Researcher: A glutamate on one of the target's helices meets a cluster of hydrogen bonds from our starting nanobody's CDR2. The target is a bacterial HTH arsR-type domain-containing protein.

Target sequence: MIKSTAQQFPLSESQIALIARALADSRRFRILIQIGDSEQALPCAEVLKVHPVSAATVSHHTKELERAGLIATLREGKYASFMIQREVLHAYARQLMQI

Starting nanobody: AVQLQASGGGFVQPGGSLRLSCAASGFTYSNYLMGWFRQAPGKEREFVSAISLSGRFTYYADSVKGRFTISRDNSKNTVYLQMNSLRAEDTATYYCAAYKPGRGSPDSFQYWGQGTQVTVSS

Predicted structure:
């Protein structure tokens, strides 16, 4: 029968740990939500409009999300935009449910 | 190693259509985002479209939204870009690329295909 999606996208123990660390910060999680709500690659400027934090703080949070594989960063010149990697997030959730 | 080979470019009149293909070969890690970019002479390379590994999630630059459709055939390891309602401004060399997450670089697309020329002439 149809195999579970978790078997098609297995995450290593180290990837699970990186994702858990990335999701643990409330500001970073809210940034991830904003990125996920966008149907387009979300410009960094749009993140700065919503969150009362410095550009350096946004850069730190998005780097942590990217290191975990939760977002992809698109750079066009000096401008950065972010795309959520929903399949990674879904694989993480499914693997937690199998404990 | 991952190899990407873009094809399907050509000459077309404004309002016409083209379909680009990008065949991927070699061993590829799961969760790679596939993308299309373009570069016109004298301009910087710009993002066109991206699609998730499963094909369920897609992204488009504003300039092409509603006219271009990205898709993926996992059985053929191929990504497509259907380009409709083409305009002179779409004239460019089109490149396909794969995004490898977790490298820490803002320009994390590491695998690039050869470009294919699209020319829209009035």
């Amino acid at each position: 029968m149809i195999k579970s999606t978790a078997q098609q996208f297995p995450l290593s123990e180290s990837q699970i740990a990186l994702i858990a660390r990335a999701l643990a910060d409330s500001r970073r999680f809210r940034i991830l939500i904003q990125i996920g709500d966008s149907e387009q690659a979300l410009p960094c400027a749009e993140v700065l409009k919503v969150h009362p934090v410095s550009a350096a703080t946004v850069s730190h949070h998005t780097k942590e999300l990217e290191r975990a594989g939760l977002i992809a960063t698109l750079r066009e010149g000096k401008y950065a935009s972010f795309m959520i990697q929903r399949e990674v997030l879904h694989a993480y959730a499914r693997q937690l449910m199998q404990i | 190693a991952v190899q990407l080979q873009a094809s399907g470019g050509g000459f077309v009149q404004p309002g016409g259509s083209l379909r680009l293909s990008c065949a991927a070969s070699g061993f590829t890690y799961s969760n790679y985002l596939m993308g299309w970019f373009r570069q016109a002479p004298g301009k910087e390379r710009e993002f066109v479209s991206a699609i998730s590994l499963s094909g369920r999630f897609t992204y488009y630059a504003d300039s092409v939204k509603g006219r271009f459709t990205i898709s993926r055939d996992n059985s053929k390891n191929t990504v497509y870009l259907q380009m409709n309602s083409l305009r002179a401004e779409d004239t460019a060399t089109y490149y396909c690329a794969a995004y490898k997450p977790g490298r820490g670089s803002p320009d994390s697309f590491q695998y690039w295909g050869q470009g294919t020329q699209v020319t829209v002439s009035s």

Modeller: The structures and binding effects are all predictions, and experiments might show something different. Numbering runs sequentially along each chain, without an antibody scheme. Every mutation is in the binder, and each mutant is compared with the working design, the best so far.

Researcher: Judge the D107S mutant: does predicted binding drop?

Modeller: Yes, it drops. D107 in CDR3 only grazes target R75, yet with serine the model cannot place the binder reliably. So faint a contact hardly explains the loss.

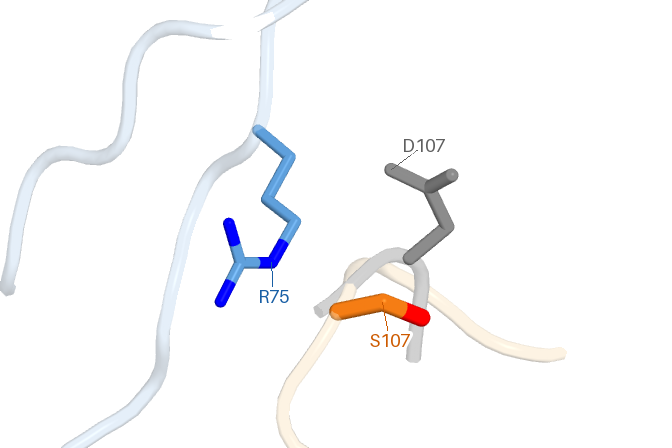
D107S near target R75, with the old side chain gray, the new one orange and target residues blue. Dashes in these pictures mark polar contacts in a single prediction; the description keeps to bonds found in a majority of the models.

Researcher: Weaker or stronger: the binder with Y59I?

Modeller: Weaker, by prediction. This CDR2 tyrosine rests against target Q40 and M83 and hydrogen-bonds to the backbone of target I84. Isoleucine has neither ring nor hydroxyl, which may be why no dependable complex emerges.

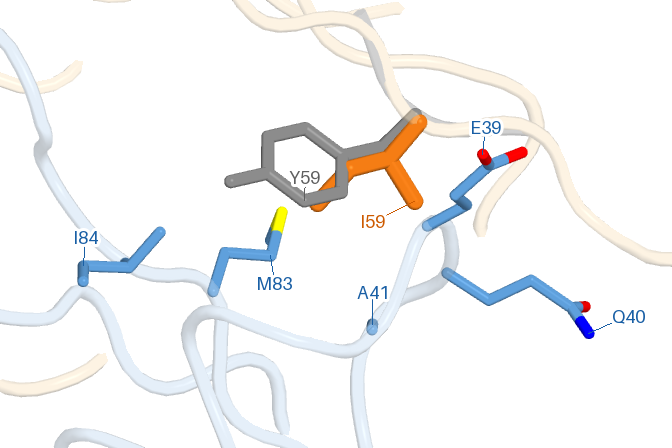
Y59I laid onto the earlier pose, beside target Q40, M83 and I84.

Researcher: Is F57Y with Y99F expected to enhance or reduce affinity?

Modeller: It is expected to reduce it, and the docking becomes uncertain. F57 in CDR2 lies against target R86 and E87, while Y99 in CDR3 touches target A72 and hydrogen-bonds to target E66. Losing the Y99 hydroxyl could matter, but neither mutation is tested alone.

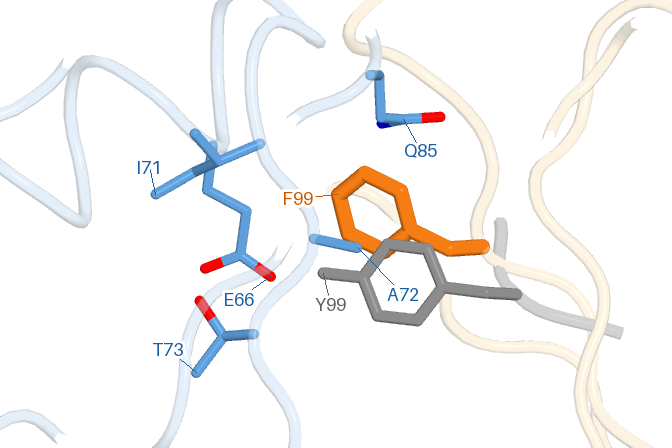
Y99F with target E66, A72 and T73.

Researcher: Judge S105E: does modelled binding fall?

Modeller: No, it holds about steady. The CDR3 serine skims target E66, and glutamate only skims target E66 and R67. Binder L53 also loses its backbone hydrogen bond to target E87. The starting sequence remains the working design.

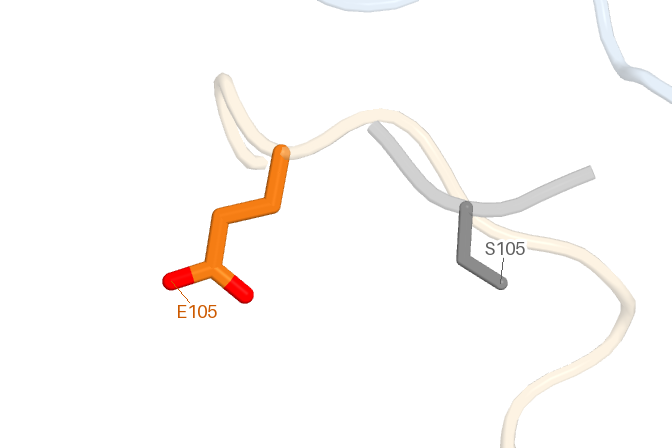
S105E, with the old binder laid onto the new pose and no target residue close enough to draw.

Researcher: Weaker or stronger with S52R?

Modeller: Predicted weaker, with no trustworthy placement. S52 hydrogen-bonds to target E87, the helical glutamate, as do its CDR2 neighbours L53 and S54. Arginine offers a complementary charge but is probably too long for that compact arrangement.

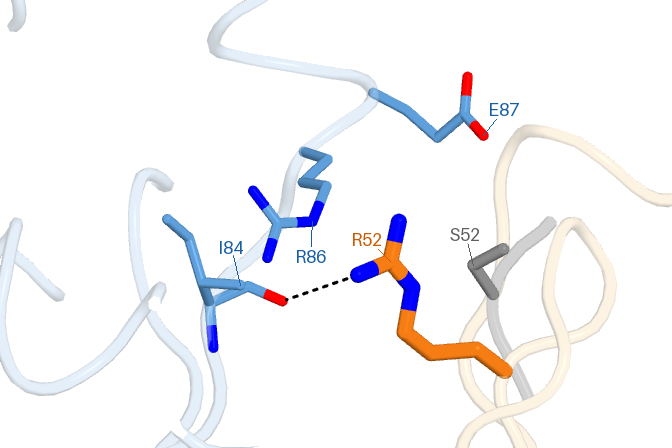
S52R with target I84, R86 and E87.

Researcher: Should we expect F57W plus S105E to raise or lower affinity?

Modeller: It is expected to rise, and both mutations enter the working design. Tryptophan keeps phenylalanine's contacts with target R86 and E87 and also reaches target H90, while position 105 still just brushes target E66. Since S105E alone changes little, the larger ring is the likelier cause.

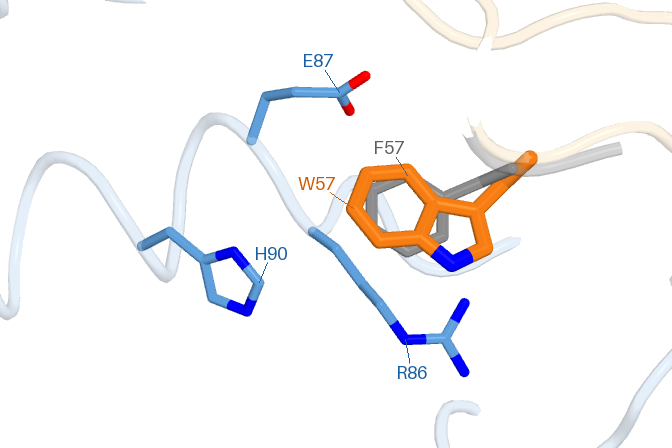
F57W with target R86, E87 and H90.

Researcher: Take Y59H: does computed binding drop?

Modeller: Yes, sharply, and the binder has no convincing position. Histidine is aromatic but shorter than tyrosine, so it may be unable to cover target Q40 and M83 while reaching the target's I84 backbone.

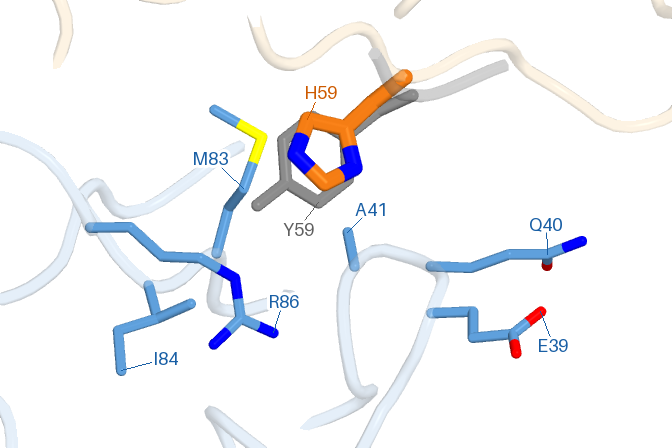
Y59H with target Q40, M83 and I84.

Researcher: Is the G102A mutant weaker or stronger?

Modeller: Much weaker in the prediction, with no settled pose. This CDR3 glycine lightly touches target Q15 and the stretch from E66 to G69. An added methyl may crowd that approach, or the loop may need backbone angles that favor glycine.

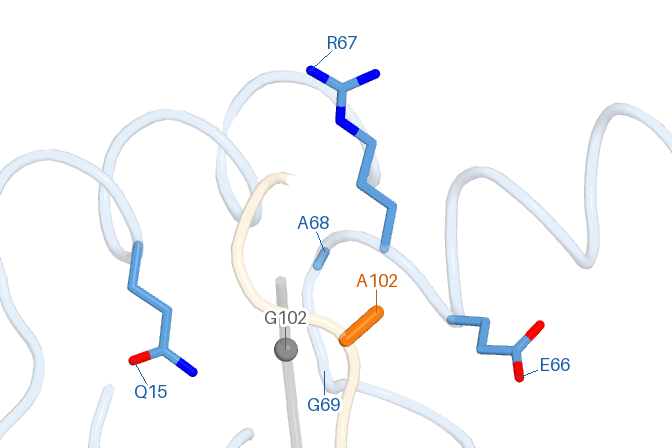
G102A with target Q15 and E66 through G69.

Researcher: On the current working design, is D107S expected to enhance or reduce affinity?

Modeller: Here it is expected to enhance it, and it is kept. Both aspartate and serine merely graze target E66, but binder Y99 now nestles against target T73 and hydrogen-bonds to its backbone. The same mutation hurts the starting design, so context matters. Perhaps, with E105 now in the loop, shedding a negative charge near target E66 becomes useful.

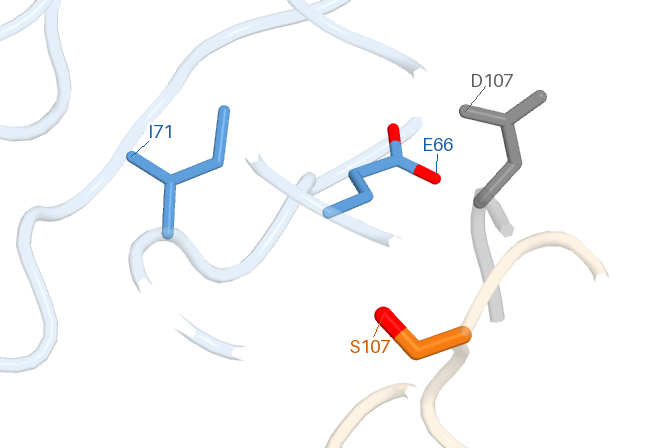
D107S near target E66 and I71, with the old binder laid onto the new pose.

Researcher: Judge L33H together with G102A: does predicted binding fall?

Modeller: Yes, steeply, leaving no reliable complex. L33 in CDR1 has only glancing contact with target A72 and Q85, as G102 does with target Q15, E66, R67 and G69. G102A is damaging by itself and could account for this, so the effect of L33H is unknown.

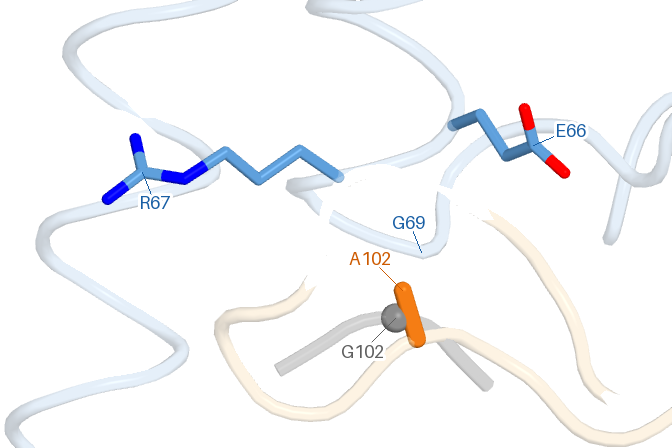
G102A with target E66, R67 and G69.

Researcher: Weaker or stronger: the binder with G104F?

Modeller: Far weaker, as modelled, and its placement is unresolved. The backbone of G104 in CDR3 hydrogen-bonds to target R67. A bulky ring plausibly keeps the loop from coming that close to the helix.

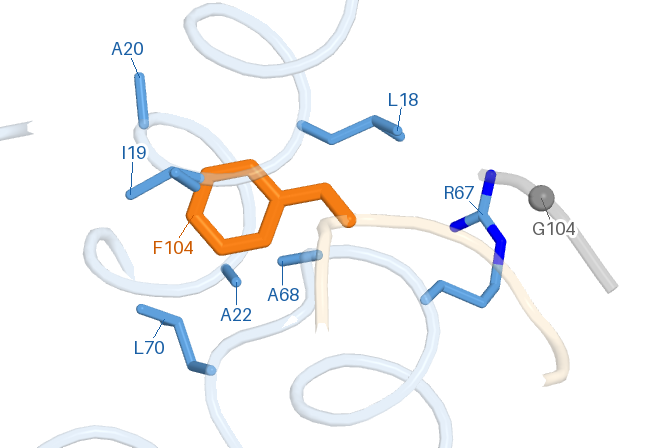
G104F laid onto the earlier pose, beside target L18, R67 and A68.

Researcher: Is W57D predicted to be affinity-enhancing or affinity-reducing?

Modeller: Predicted to be enhancing, so it joins the working design. Tryptophan's packing against target R86 and E87 gives way to a salt bridge with R86. Binder R56 also settles against that arginine, while binder Y99 loses its packing with target T73 but keeps the hydrogen bond. The salt bridge seems to outweigh the like charges now close together: binder D57 with target E87, and binder R56 with target R86.

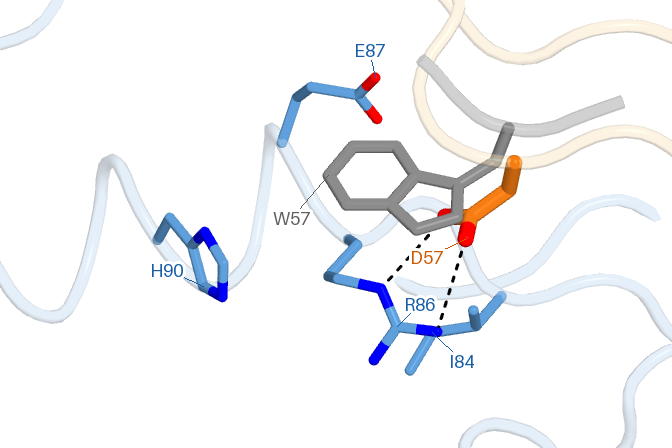
W57D with target R86, E87 and H90.

Researcher: Consider Y99N with G104W: does computed binding drop?

Modeller: Yes, by a wide margin. Asparagine loses tyrosine's hydrogen bonds to target E66 and T73 and scarcely reaches target A72 and Q85. Tryptophan loses glycine's backbone bonding to target R67 and only brushes that residue and target L18. Binder S108 picks up a bond to the target's T73 backbone, apparently too little to compensate. The blame cannot be divided between the mutations.

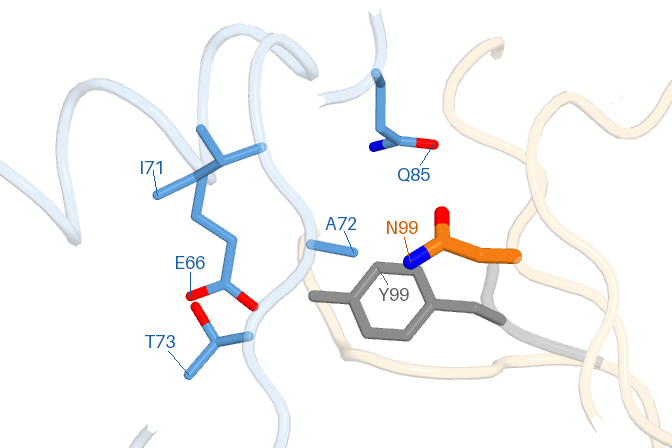
Y99N with target E66, A72, T73 and Q85.

Researcher: Weaker or stronger with R56E?

Modeller: Neither, by prediction, so R56 stays in CDR2. Glutamate removes the like charge beside target R86 but gives up the packing, barely meeting target R86 and H90. Binder L53 also loses contact with target F9. These effects may cancel.

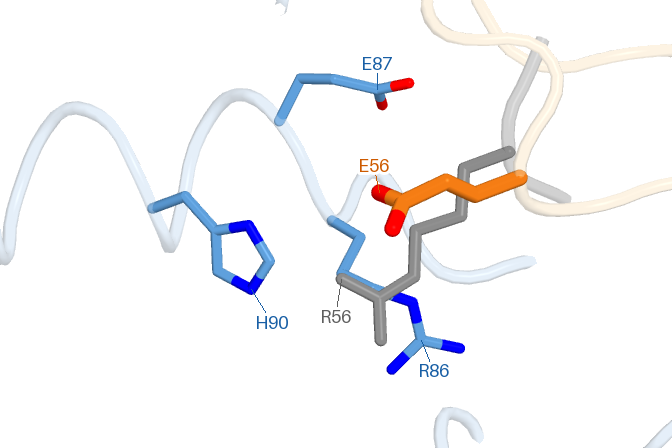
R56E with target R86, E87 and H90.

Researcher: Is Y59K expected to increase or decrease affinity?

Modeller: It is expected to decrease it greatly. Tyrosine now lies against target Q40, A41 and M83; lysine keeps those contacts and adds hydrogen bonds to the target backbone at S38 and E39. Elsewhere, binder F37 leaves target L74 and binder F47 loses its backbone bond to target E76, although new packing forms at both target residues. That framework disturbance, or the cost of partly burying a charge, may outweigh the added bonds.

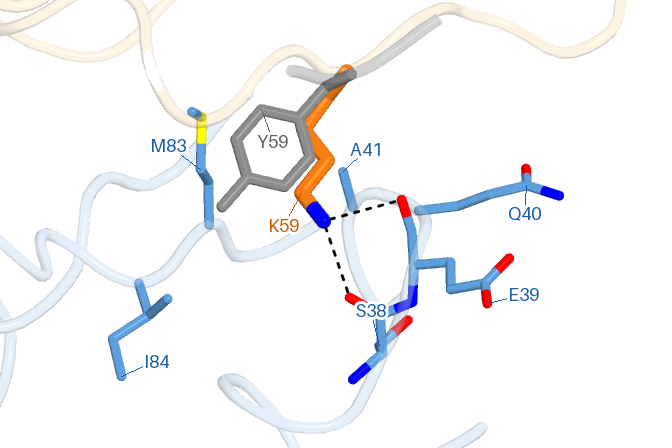
Y59K with target S38, E39, Q40, A41 and M83.

Researcher: Judge Y29F: does predicted binding drop?

Modeller: No, it climbs, and the mutation is kept. Neither ring at this CDR1 position has a lasting contact with the target, but binder R103 gains a backbone-to-backbone hydrogen bond with target R67. An indirect effect on CDR3 is possible, though the contacts do not show how.

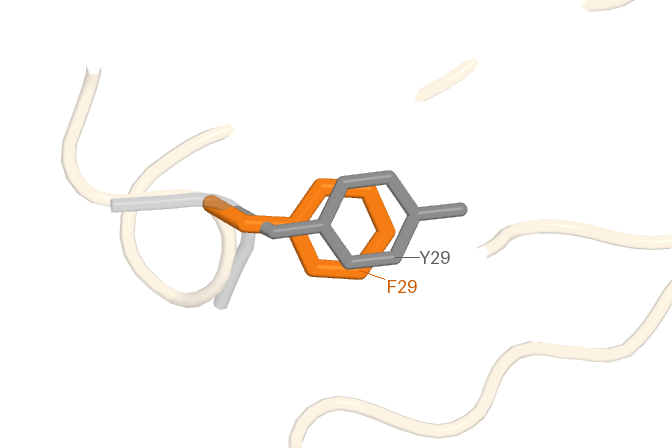
Y29F, with no target residue close enough to draw.

Researcher: Which design ranks best overall?

Modeller: The one carrying Y29F, F57D, S105E and D107S, which is predicted to bind far better than the start, with a confidently modelled interface.

Its sequence: AVQLQASGGGFVQPGGSLRLSCAASGFTFSNYLMGWFRQAPGKEREFVSAISLSGRDTYYADSVKGRFTISRDNSKNTVYLQMNSLRAEDTATYYCAAYKPGRGEPSSFQYWGQGTQVTVSS

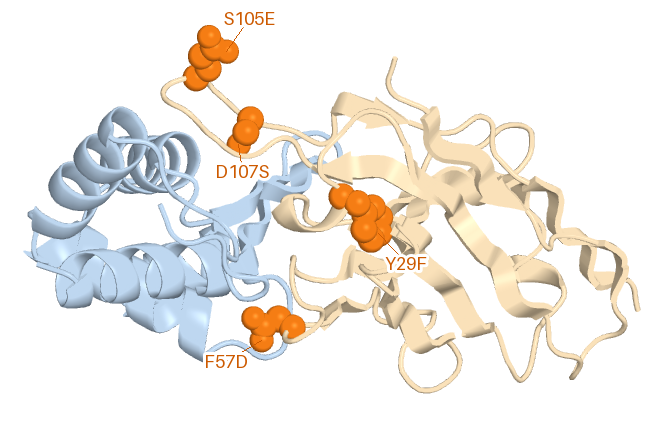
The final complex, with the target pale blue, the binder pale orange and side chains that differ from the start as orange spheres.

Researcher: So what does this target want from a binder?

Modeller: The predictions favor a CDR2 that holds target E87 through small, polar S52 and S54 and the L53 backbone. At binder position 57, aspartate paired with target R86 does best, ahead of tryptophan. Position 59 favors tyrosine against target Q40, A41 and M83, while framework F37 and F47 cover target L74.

In CDR3, they favor Y99 bonding to target E66 and T73, glycines at 102 and 104, and a backbone that meets target R67. Serine at binder 107 helps only in the later context, glutamate at 105 is about neutral alone, and phenylalanine at CDR1 position 29 seems to help indirectly. They disfavor arginine at binder 52, isoleucine, histidine or lysine at 59, and added bulk at either of those glycines.